# Side-chain changes in a minibinder against a Paracoccus DUF2380 domain-containing protein

The target was a DUF2380 domain-containing protein from Paracoccus.

Target sequence: MRLFLALLLTLMPLEAAAQPVAILPVKLLDTSHEARDQRADHDRRLALMAEVIAAELGDTVAITPEDVATCQPETTECLLALARDKGADQALFIVTQKTSTLILQMFANLVDVQTGAPILSRNLNFRGDNDDSWRRAARFLARDIQPD

Starting minibinder sequence: GKEEKLLKELKEKVEKMIVEGWKQLKEEKESDMYKKYVKKELKEQIDELIEEFEEVKENPEFSKEIKEEMQELIEELKEIKKQ

Co-folded model of the target and the binder:
Amino acid sequence: MRLFLALLLTLMPLEAAAQPVAILPVKLLDTSHEARDQRADHDRRLALMAEVIAAELGDTVAITPEDVATCQPETTECLLALARDKGADQALFIVTQKTSTLILQMFANLVDVQTGAPILSRNLNFRGDNDDSWRRAARFLARDIQPD
Amino acid sequence: GKEEKLLKELKEKVEKMIVEGWKQLKEEKESDMYKKYVKKELKEQIDELIEEFEEVKENPEFSKEIKEEMQELIEELKEIKKQ
């Protein structure tokens, strides 16, 4: 067996293994006090945001709501362990804050899965409580997260 | 007019974005990482709102009554930020 071939095999798995970013479910902070029950629309749009962000970032793994439900209580340590179990070295925590149908925000925090240390944070304001506005906001946020 | 619309929007941000957001954050028992980031973001929003209110207070086109309301909101925001 040639040393040259063994080096190539060991280096390829280590260097080629770009670890994905774990995307946690987008959390909603809703203080709008809308009279009608919006939960189904909100849940669908939060999932849409996660899908859009994953598509923009490319190399991701999803942490599902079912995955998160195994954390009782839902501690940082448990959430980071979920990300590690899926092979991620970074985890993306996302919140959408709905103050009204015209005053909305998204913010994202990227953390090192091993240490919990912050890597970056991003936020944006957006307007419009509809699928297109939430999709566009998620897309802009994801592009703002990406390097360079 | 413009003055009244601006005051209404700023009051809505103070009441619903900051006050109610802070209340819901205190009641959240899980996801301490989310609490940390929401708390940080809300404090940054308080600073931005205070700066906006201070700019309004310096505008000679706004009434004395509006400027006094802005000062009261600034004081409320400063008290919330101390939490």

All structures and binding effects described here were computed rather than measured.

## 1. E28D

The binder change E28D, in helix 1, decreased predicted affinity. E28 had made no persistent contact with the target, whereas the shorter aspartate formed a salt bridge with target K27. Binder E20 also gained a hydrogen bond to target H33. These added contacts did not explain the decrease, and the starting design remained the parent sequence.

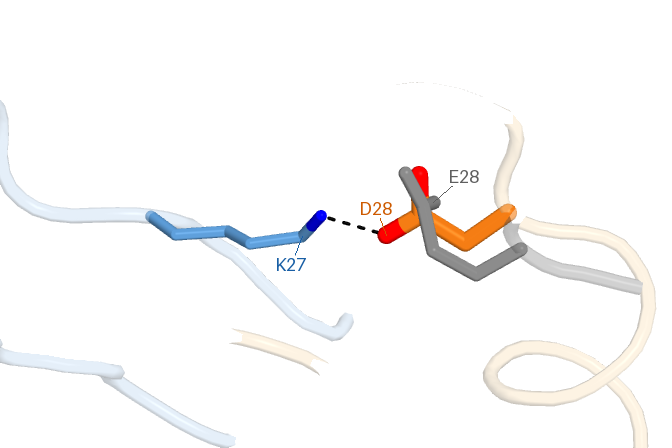
Binder change E28D beside target K27, with the old side chain in gray, the new one in orange and target residues in blue. Only one of the repeated predictions is pictured each time, with dashes for its possible hydrogen bonds; the text follows the consensus of the predictions, so the two can differ.

## 2. L42N

L42N, in helix 2, was computed to be unfavorable and was discarded. The leucine had only grazed target Q97, and the asparagine variant could not be placed on the target with confidence. The polar amide may have disturbed the binder's own hydrophobic packing, but no reliable contacts were available to support an explanation.

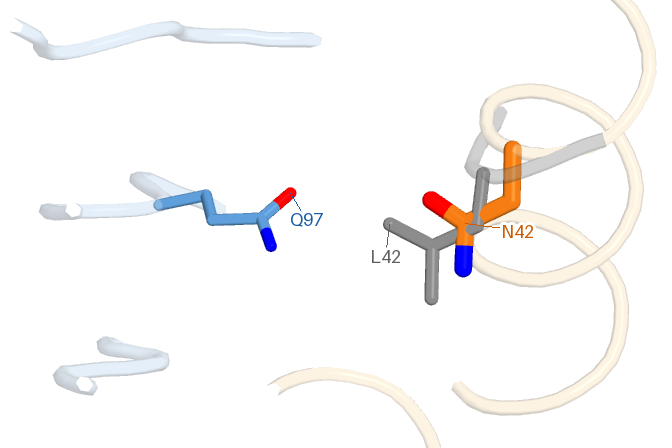
Binder change L42N with target Q97.

## 3. E41A

Predicted affinity increased with E41A in helix 2. Both side chains rested against target F107, so alanine kept that contact while removing a charge from beside an aromatic ring, which probably suited the surface better. Nearby, binder K40 and E44 gained hydrogen bonds to target N109 and N123, respectively, although binder E9 lost its salt bridge with target R127. This variant became the parent sequence.

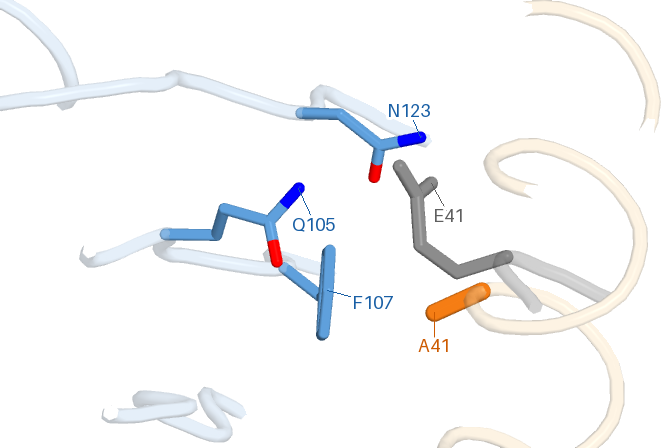
Binder change E41A with target Q105, F107 and N123.

## 4. K16N and M33L

Together, K16N in helix 1 and M33L in helix 2 were predicted to be advantageous. N16 kept the backbone hydrogen bond to target T31 but lost the lysine's bond to the backbone of target S32. L33 lay against target T76 and F93, as methionine had, and also reached target L79. The branched leucine may have fitted this largely nonpolar patch more closely, but neither change could be credited alone. Both were carried forward.

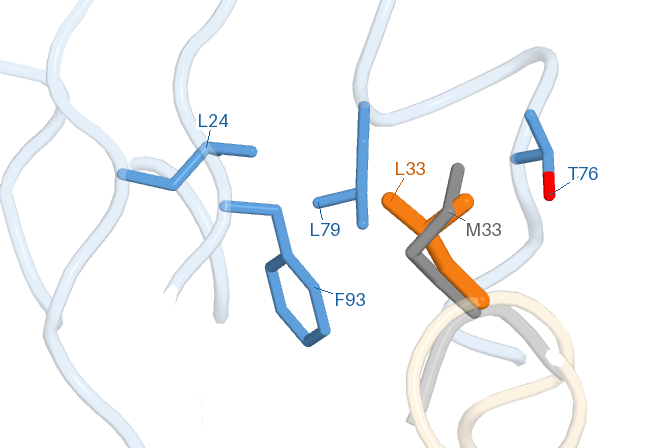
Binder change M33L with target L24, T76, L79 and F93.

## 5. Q24E

Q24E, in helix 1, lowered predicted affinity sharply. The glutamine had touched target L29 and hydrogen-bonded to the backbone of target D30, and glutamate retained only the L29 contact. A carboxylate cannot donate a hydrogen bond as an amide can, and losing that donor while placing a charge beside leucine plausibly accounted for the cost. Q24 was kept.

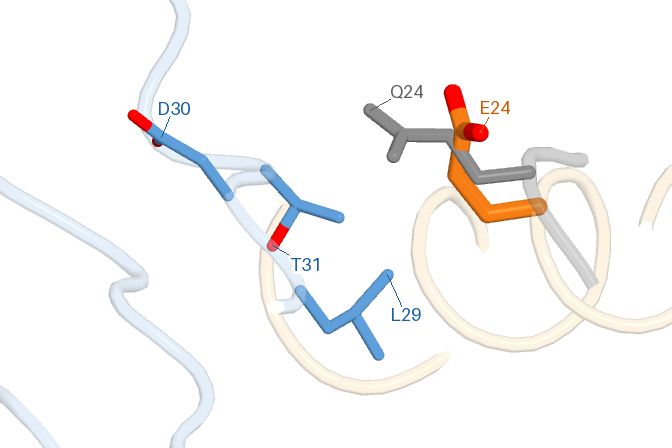
Binder change Q24E with target L29, D30 and T31.

## 6. Q24L and E44N

Pairing Q24L with E44N in helix 2 was predicted to be severely damaging. L24 made nonpolar contact with target L29 and T31 but, like glutamate, did not bond to the target D30 backbone. The shorter N44 only brushed target N123, to which E44 had been hydrogen-bonded. Either lost bond could have contributed, and neither change was adopted.

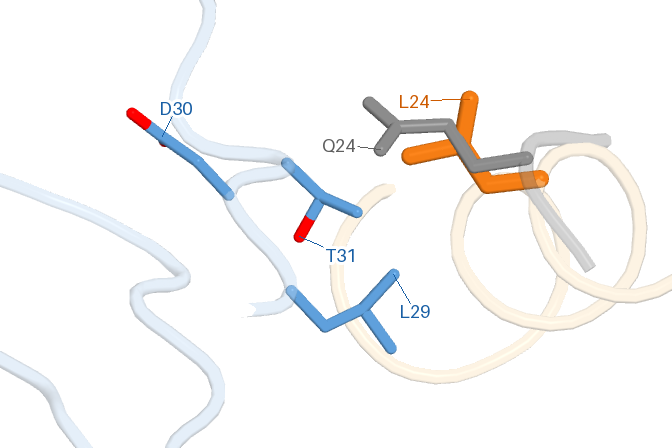
Binder change Q24L with target L29, D30 and T31.

## 7. K40R

Predicted affinity was essentially unchanged by K40R in helix 2. Lysine had hydrogen-bonded to target S121, while arginine bonded to target N109 instead. One long, basic donor apparently served as well as the other among these polar strand residues. The parent sequence kept K40.

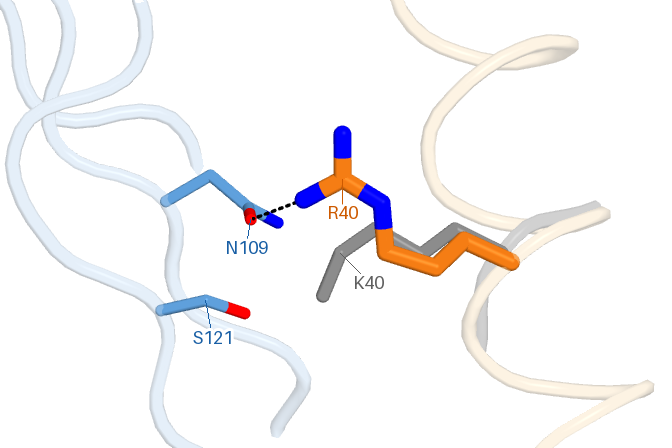
Binder change K40R with target N109 and S121.

## 8. G21Y

For G21Y, in helix 1, predicted affinity was much lower. The glycine had sat just within reach of target L29 and T31. Tyrosine leaned on T31 and hydrogen-bonded to target Q97, but the binder moved, and its N16 and M17 lost their backbone hydrogen bonds to T31 and Q97. The ring was probably too bulky for this close approach, and glycine was retained.

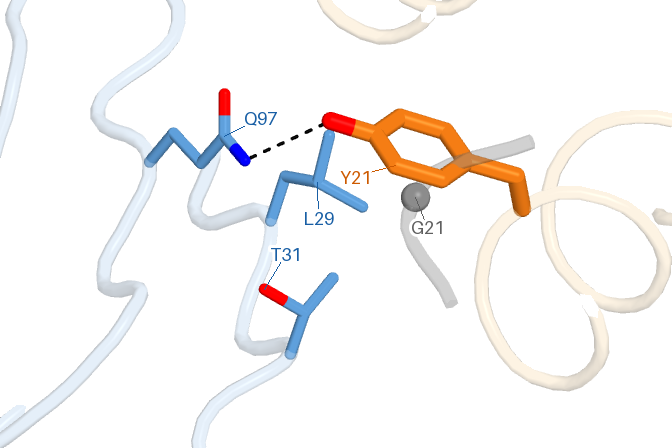
Binder change G21Y with target L29, T31 and Q97.

## 9. D32Y

D32Y, at the start of helix 2, was computed to be strongly unfavorable. The aspartate had contacted target T75 and shared a backbone hydrogen bond with target E74, whereas tyrosine made no lasting contact. Binder E30 also lost its backbone bond to E74. Acidic residues often stabilize the first turn of a helix, so the aromatic replacement may have loosened this junction. The change was rejected.

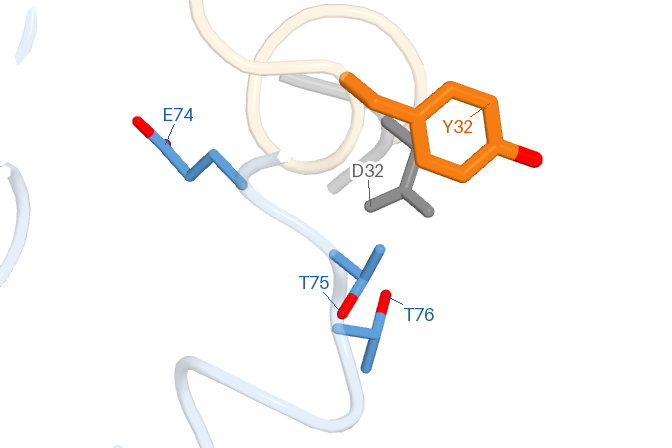
Binder change D32Y with target E74, T75 and T76.

## 10. E30I

Predicted affinity decreased with E30I, in the loop between helices 1 and 2. Isoleucine settled against target K27 and gave up the glutamate's backbone hydrogen bond with target E74. Binder S31 gained a backbone bond to E74, but binder D32 lost one. A branched, nonpolar residue seemed less suited to this loop and its charged surroundings, and E30 stayed.

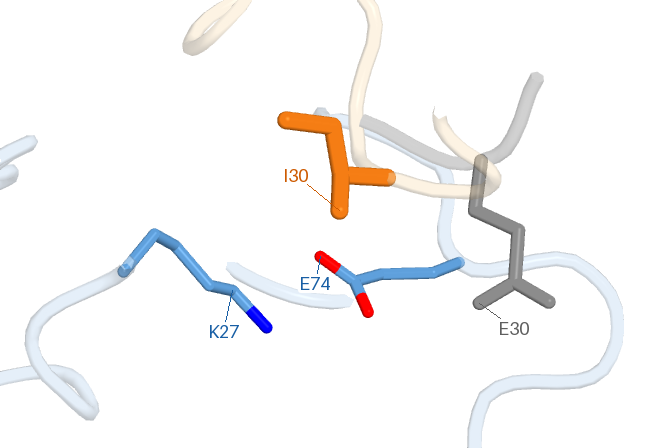
Binder change E30I with target K27 and E74, the old binder overlaid on the new pose.

## 11. S31Y

The loop change S31Y brought a large decrease in predicted affinity. Serine had both touched and hydrogen-bonded to target E74. Tyrosine lay across target K27 and E74 without that bond, suggesting that a small, well-placed hydroxyl mattered more here than added surface. The parent sequence was left as it was.

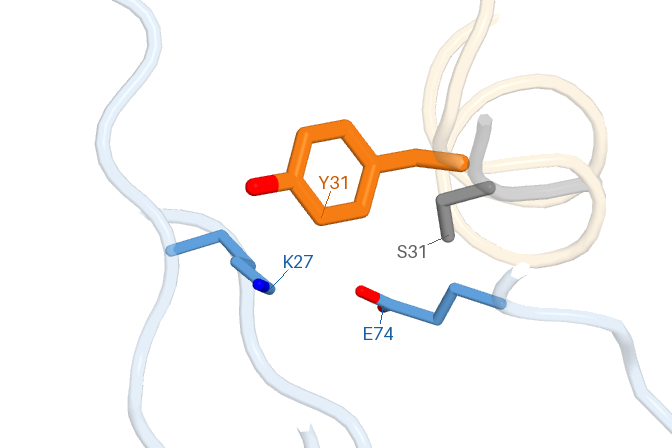
Binder change S31Y with target K27 and E74.

## 12. N16H

N16H, in helix 1, was predicted to be tolerated, with no clear gain. Histidine preserved the backbone hydrogen bond to target T31 and added a bond to that residue's backbone. Since the shared interaction used the binder's main chain, side-chain identity may have mattered little. N16 was retained.

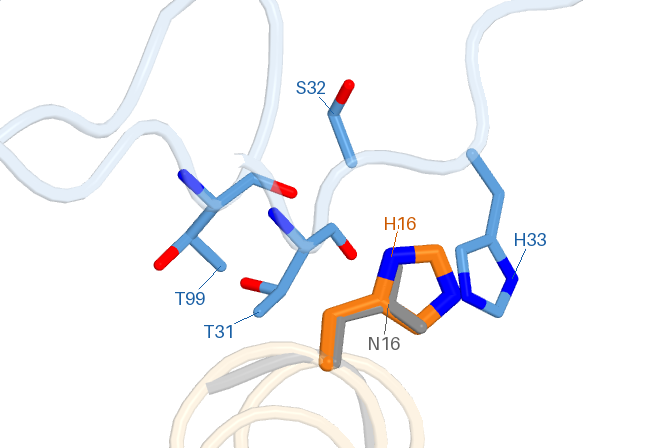
Binder change N16H with target T31, S32, H33 and T99.

## 13. Y37L

With Y37L in helix 2, predicted affinity was higher. Tyrosine had contacted target F93, N109 and V111. Leucine left V111 but nestled among target F93, I94, V95, F107, A108 and N109, so a smaller aliphatic side chain apparently seated better on these mostly hydrophobic strands.

The binder also repositioned. Its N16 exchanged the bond to target T31 for contact with target H33, its M17 lost the bond to target Q97, and its E28 gained a salt bridge with target K27. This variant became the parent sequence.

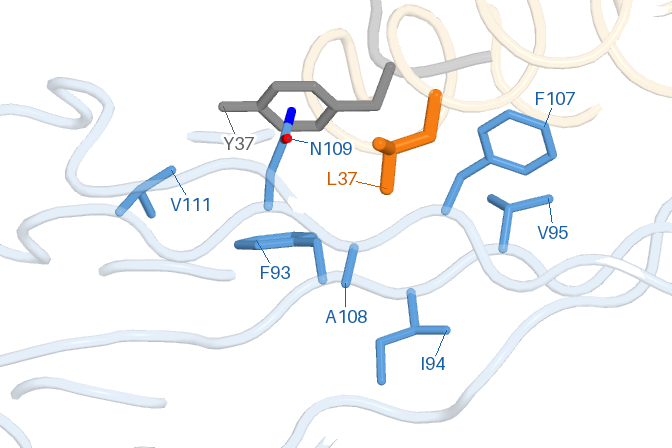
Binder change Y37L with target F93, I94, V95, F107, A108, N109 and V111.

## 14. E28K and E30R

The double charge reversal E28K and E30R left predicted affinity about level. At position 28, lysine only skimmed target P73, giving up both the salt bridge with target K27 and an unfavorable proximity to target E74. R30 lay against K27 despite their like charges, replacing the glutamate's contacts with target P73 and T75. New contacts, including a hydrogen bond from binder S31 to target T76, may have offset the losses. Neither change was carried forward.

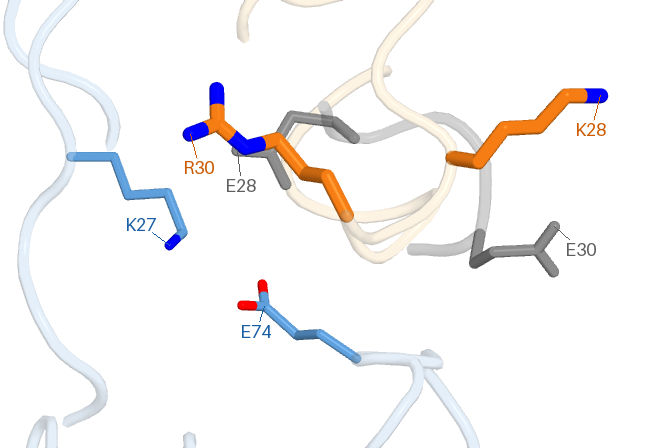
Binder changes E30R and E28K with target K27 and E74, the old binder overlaid on the new pose.

## 15. E3S and E28G

Predicted affinity fell steeply when E3S and E28G were combined in helix 1. Position 3 had no sustained target contact with either residue. Glycine at 28 lost all the glutamate's interactions, including the salt bridge with target K27. Because the preceding variant had tolerated losing that bridge, glycine's flexibility or missing bulk seemed likelier causes, although an effect of E3S could not be excluded. Both changes were dropped.

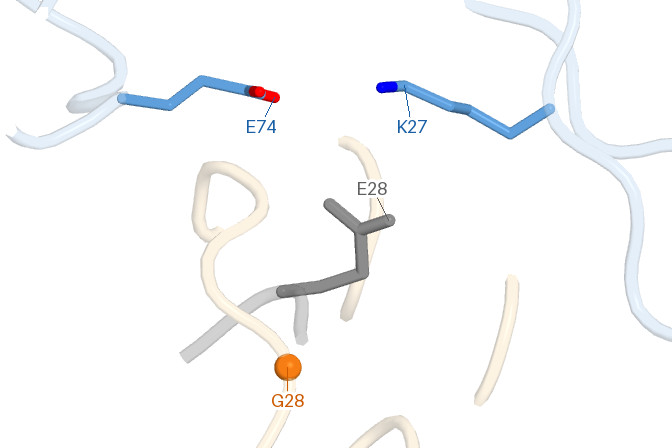
Binder change E28G with target K27 and E74.

## 16. E30A

E30A, in the loop, was predicted to be highly damaging. Alanine touched target K27 in place of target P73 and T75, the binder adopted a different position, and its E28 lost the salt bridge with K27. Considered with the isoleucine and arginine variants, this suggested a preference for a long, polar side chain of either charge. E30 was kept.

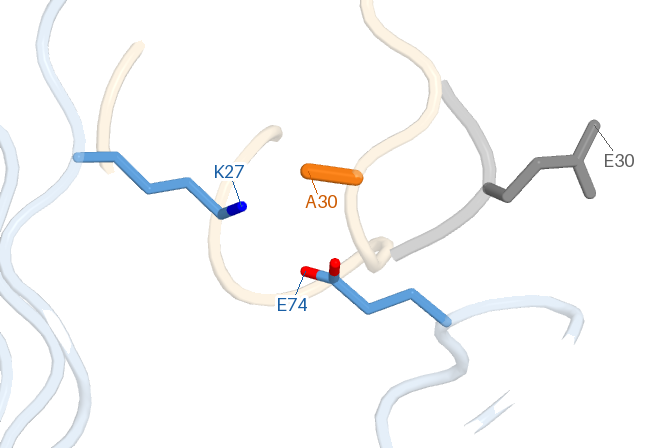
Binder change E30A with target K27 and E74, the old binder overlaid on the new pose.

## 17. N16T and D32E

N16T and D32E were jointly computed to be neutral. Like asparagine, T16 contacted and hydrogen-bonded to target H33, though no longer through the histidine's backbone, and it also touched target T31. E32 maintained the aspartate's backbone hydrogen bond to target T76. Conserving polarity at one site and charge at the other probably preserved the fit. The parent sequence was unchanged.

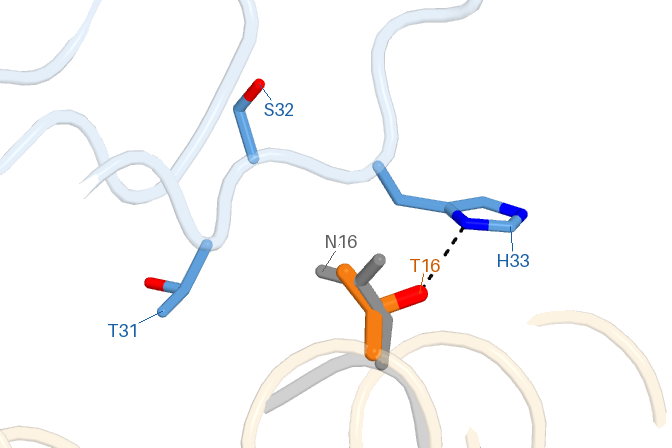
Binder change N16T with target T31, S32 and H33.

## 18. L37N

Predicted affinity was far lower with L37N in helix 2. Asparagine kept contact with target N109 but lost target F93, I94, V95, F107 and A108, and the binder was displaced. The two side chains are similar in size, which pointed to hydrophobic character as the requirement at this site. L37 was retained.

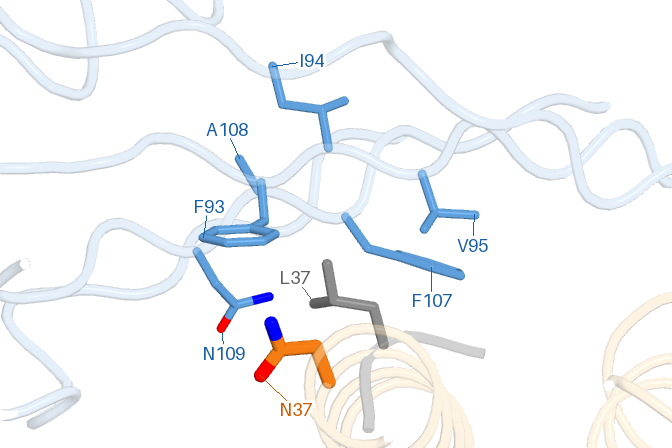
Binder change L37N with target F93, I94, V95, F107, A108 and N109.

## 19. L33M and L37M

The combination of L33M and L37M in helix 2 was predicted to be tolerated, without improvement. M33 held the leucine's contacts with target T76 and F93, exchanging target V111 for N109. M37 reproduced the leucine's contacts across the target strands. Flexible, nonpolar methionines evidently could fill much the same space, and the parent sequence kept both leucines.

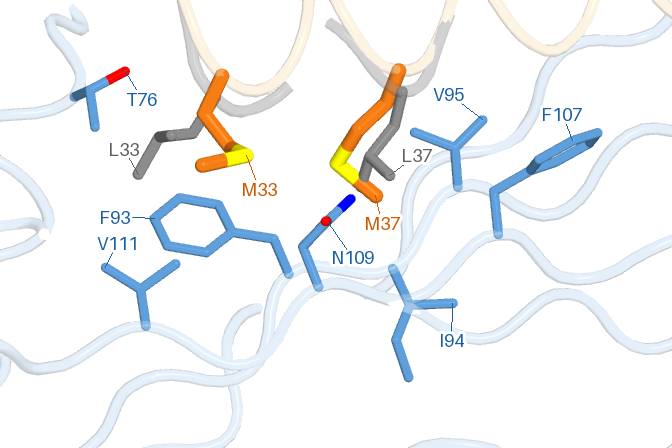
Binder changes L37M and L33M with target T76, F93, I94, V95, F107, N109 and V111.

## The resulting design and the target's preferences

The best design was the variant from section 13, carrying K16N, M33L, Y37L and E41A. Its predicted affinity was far higher than that of the starting design, and its interface was modelled with confidence.

Final sequence: GKEEKLLKELKEKVENMIVEGWKQLKEEKESDLYKKLVKKALKEQIDELIEEFEEVKENPEFSKEIKEEMQELIEELKEIKKQ

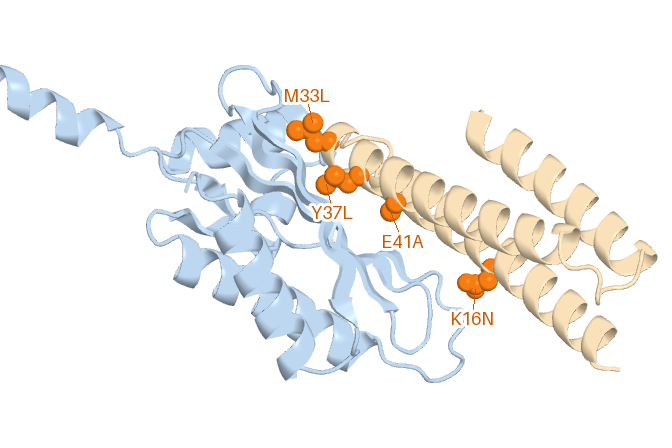
The whole final complex, with the target in pale blue, the binder in pale orange and side chains that differ from the start as orange spheres.

The predictions favored a nonpolar face on binder helix 2, set against target F93, V95 and F107. Position 37 did best with leucine, or methionine in a paired change, while tyrosine was poorer and asparagine much poorer. Position 33 accepted leucine or methionine, position 41 preferred alanine to glutamate, and position 42 preferred leucine to asparagine. Binder Y34 and V38 extended this face but were never varied. At its polar edge, binder K40, E44 and Q45 formed hydrogen bonds, with arginine an acceptable alternative at 40.

Against the target loop from P73 to T75, the predictions favored a long, polar residue at binder position 30, serine at 31 and an acidic residue at 32. In helix 1 they favored glycine at 21 and glutamine at 24, although the latter's bond to target D30 was absent from the final model. Position 16 accepted several polar residues. Position 28 supported glutamate, or lysine alongside R30, but fared worse with aspartate and in the variant carrying glycine.

The changes to avoid, by these predictions, were bulky aromatics at binder positions 21, 31 and 32, short or nonpolar residues at 30, a charge at 24, and polar groups on the hydrophobic face of helix 2.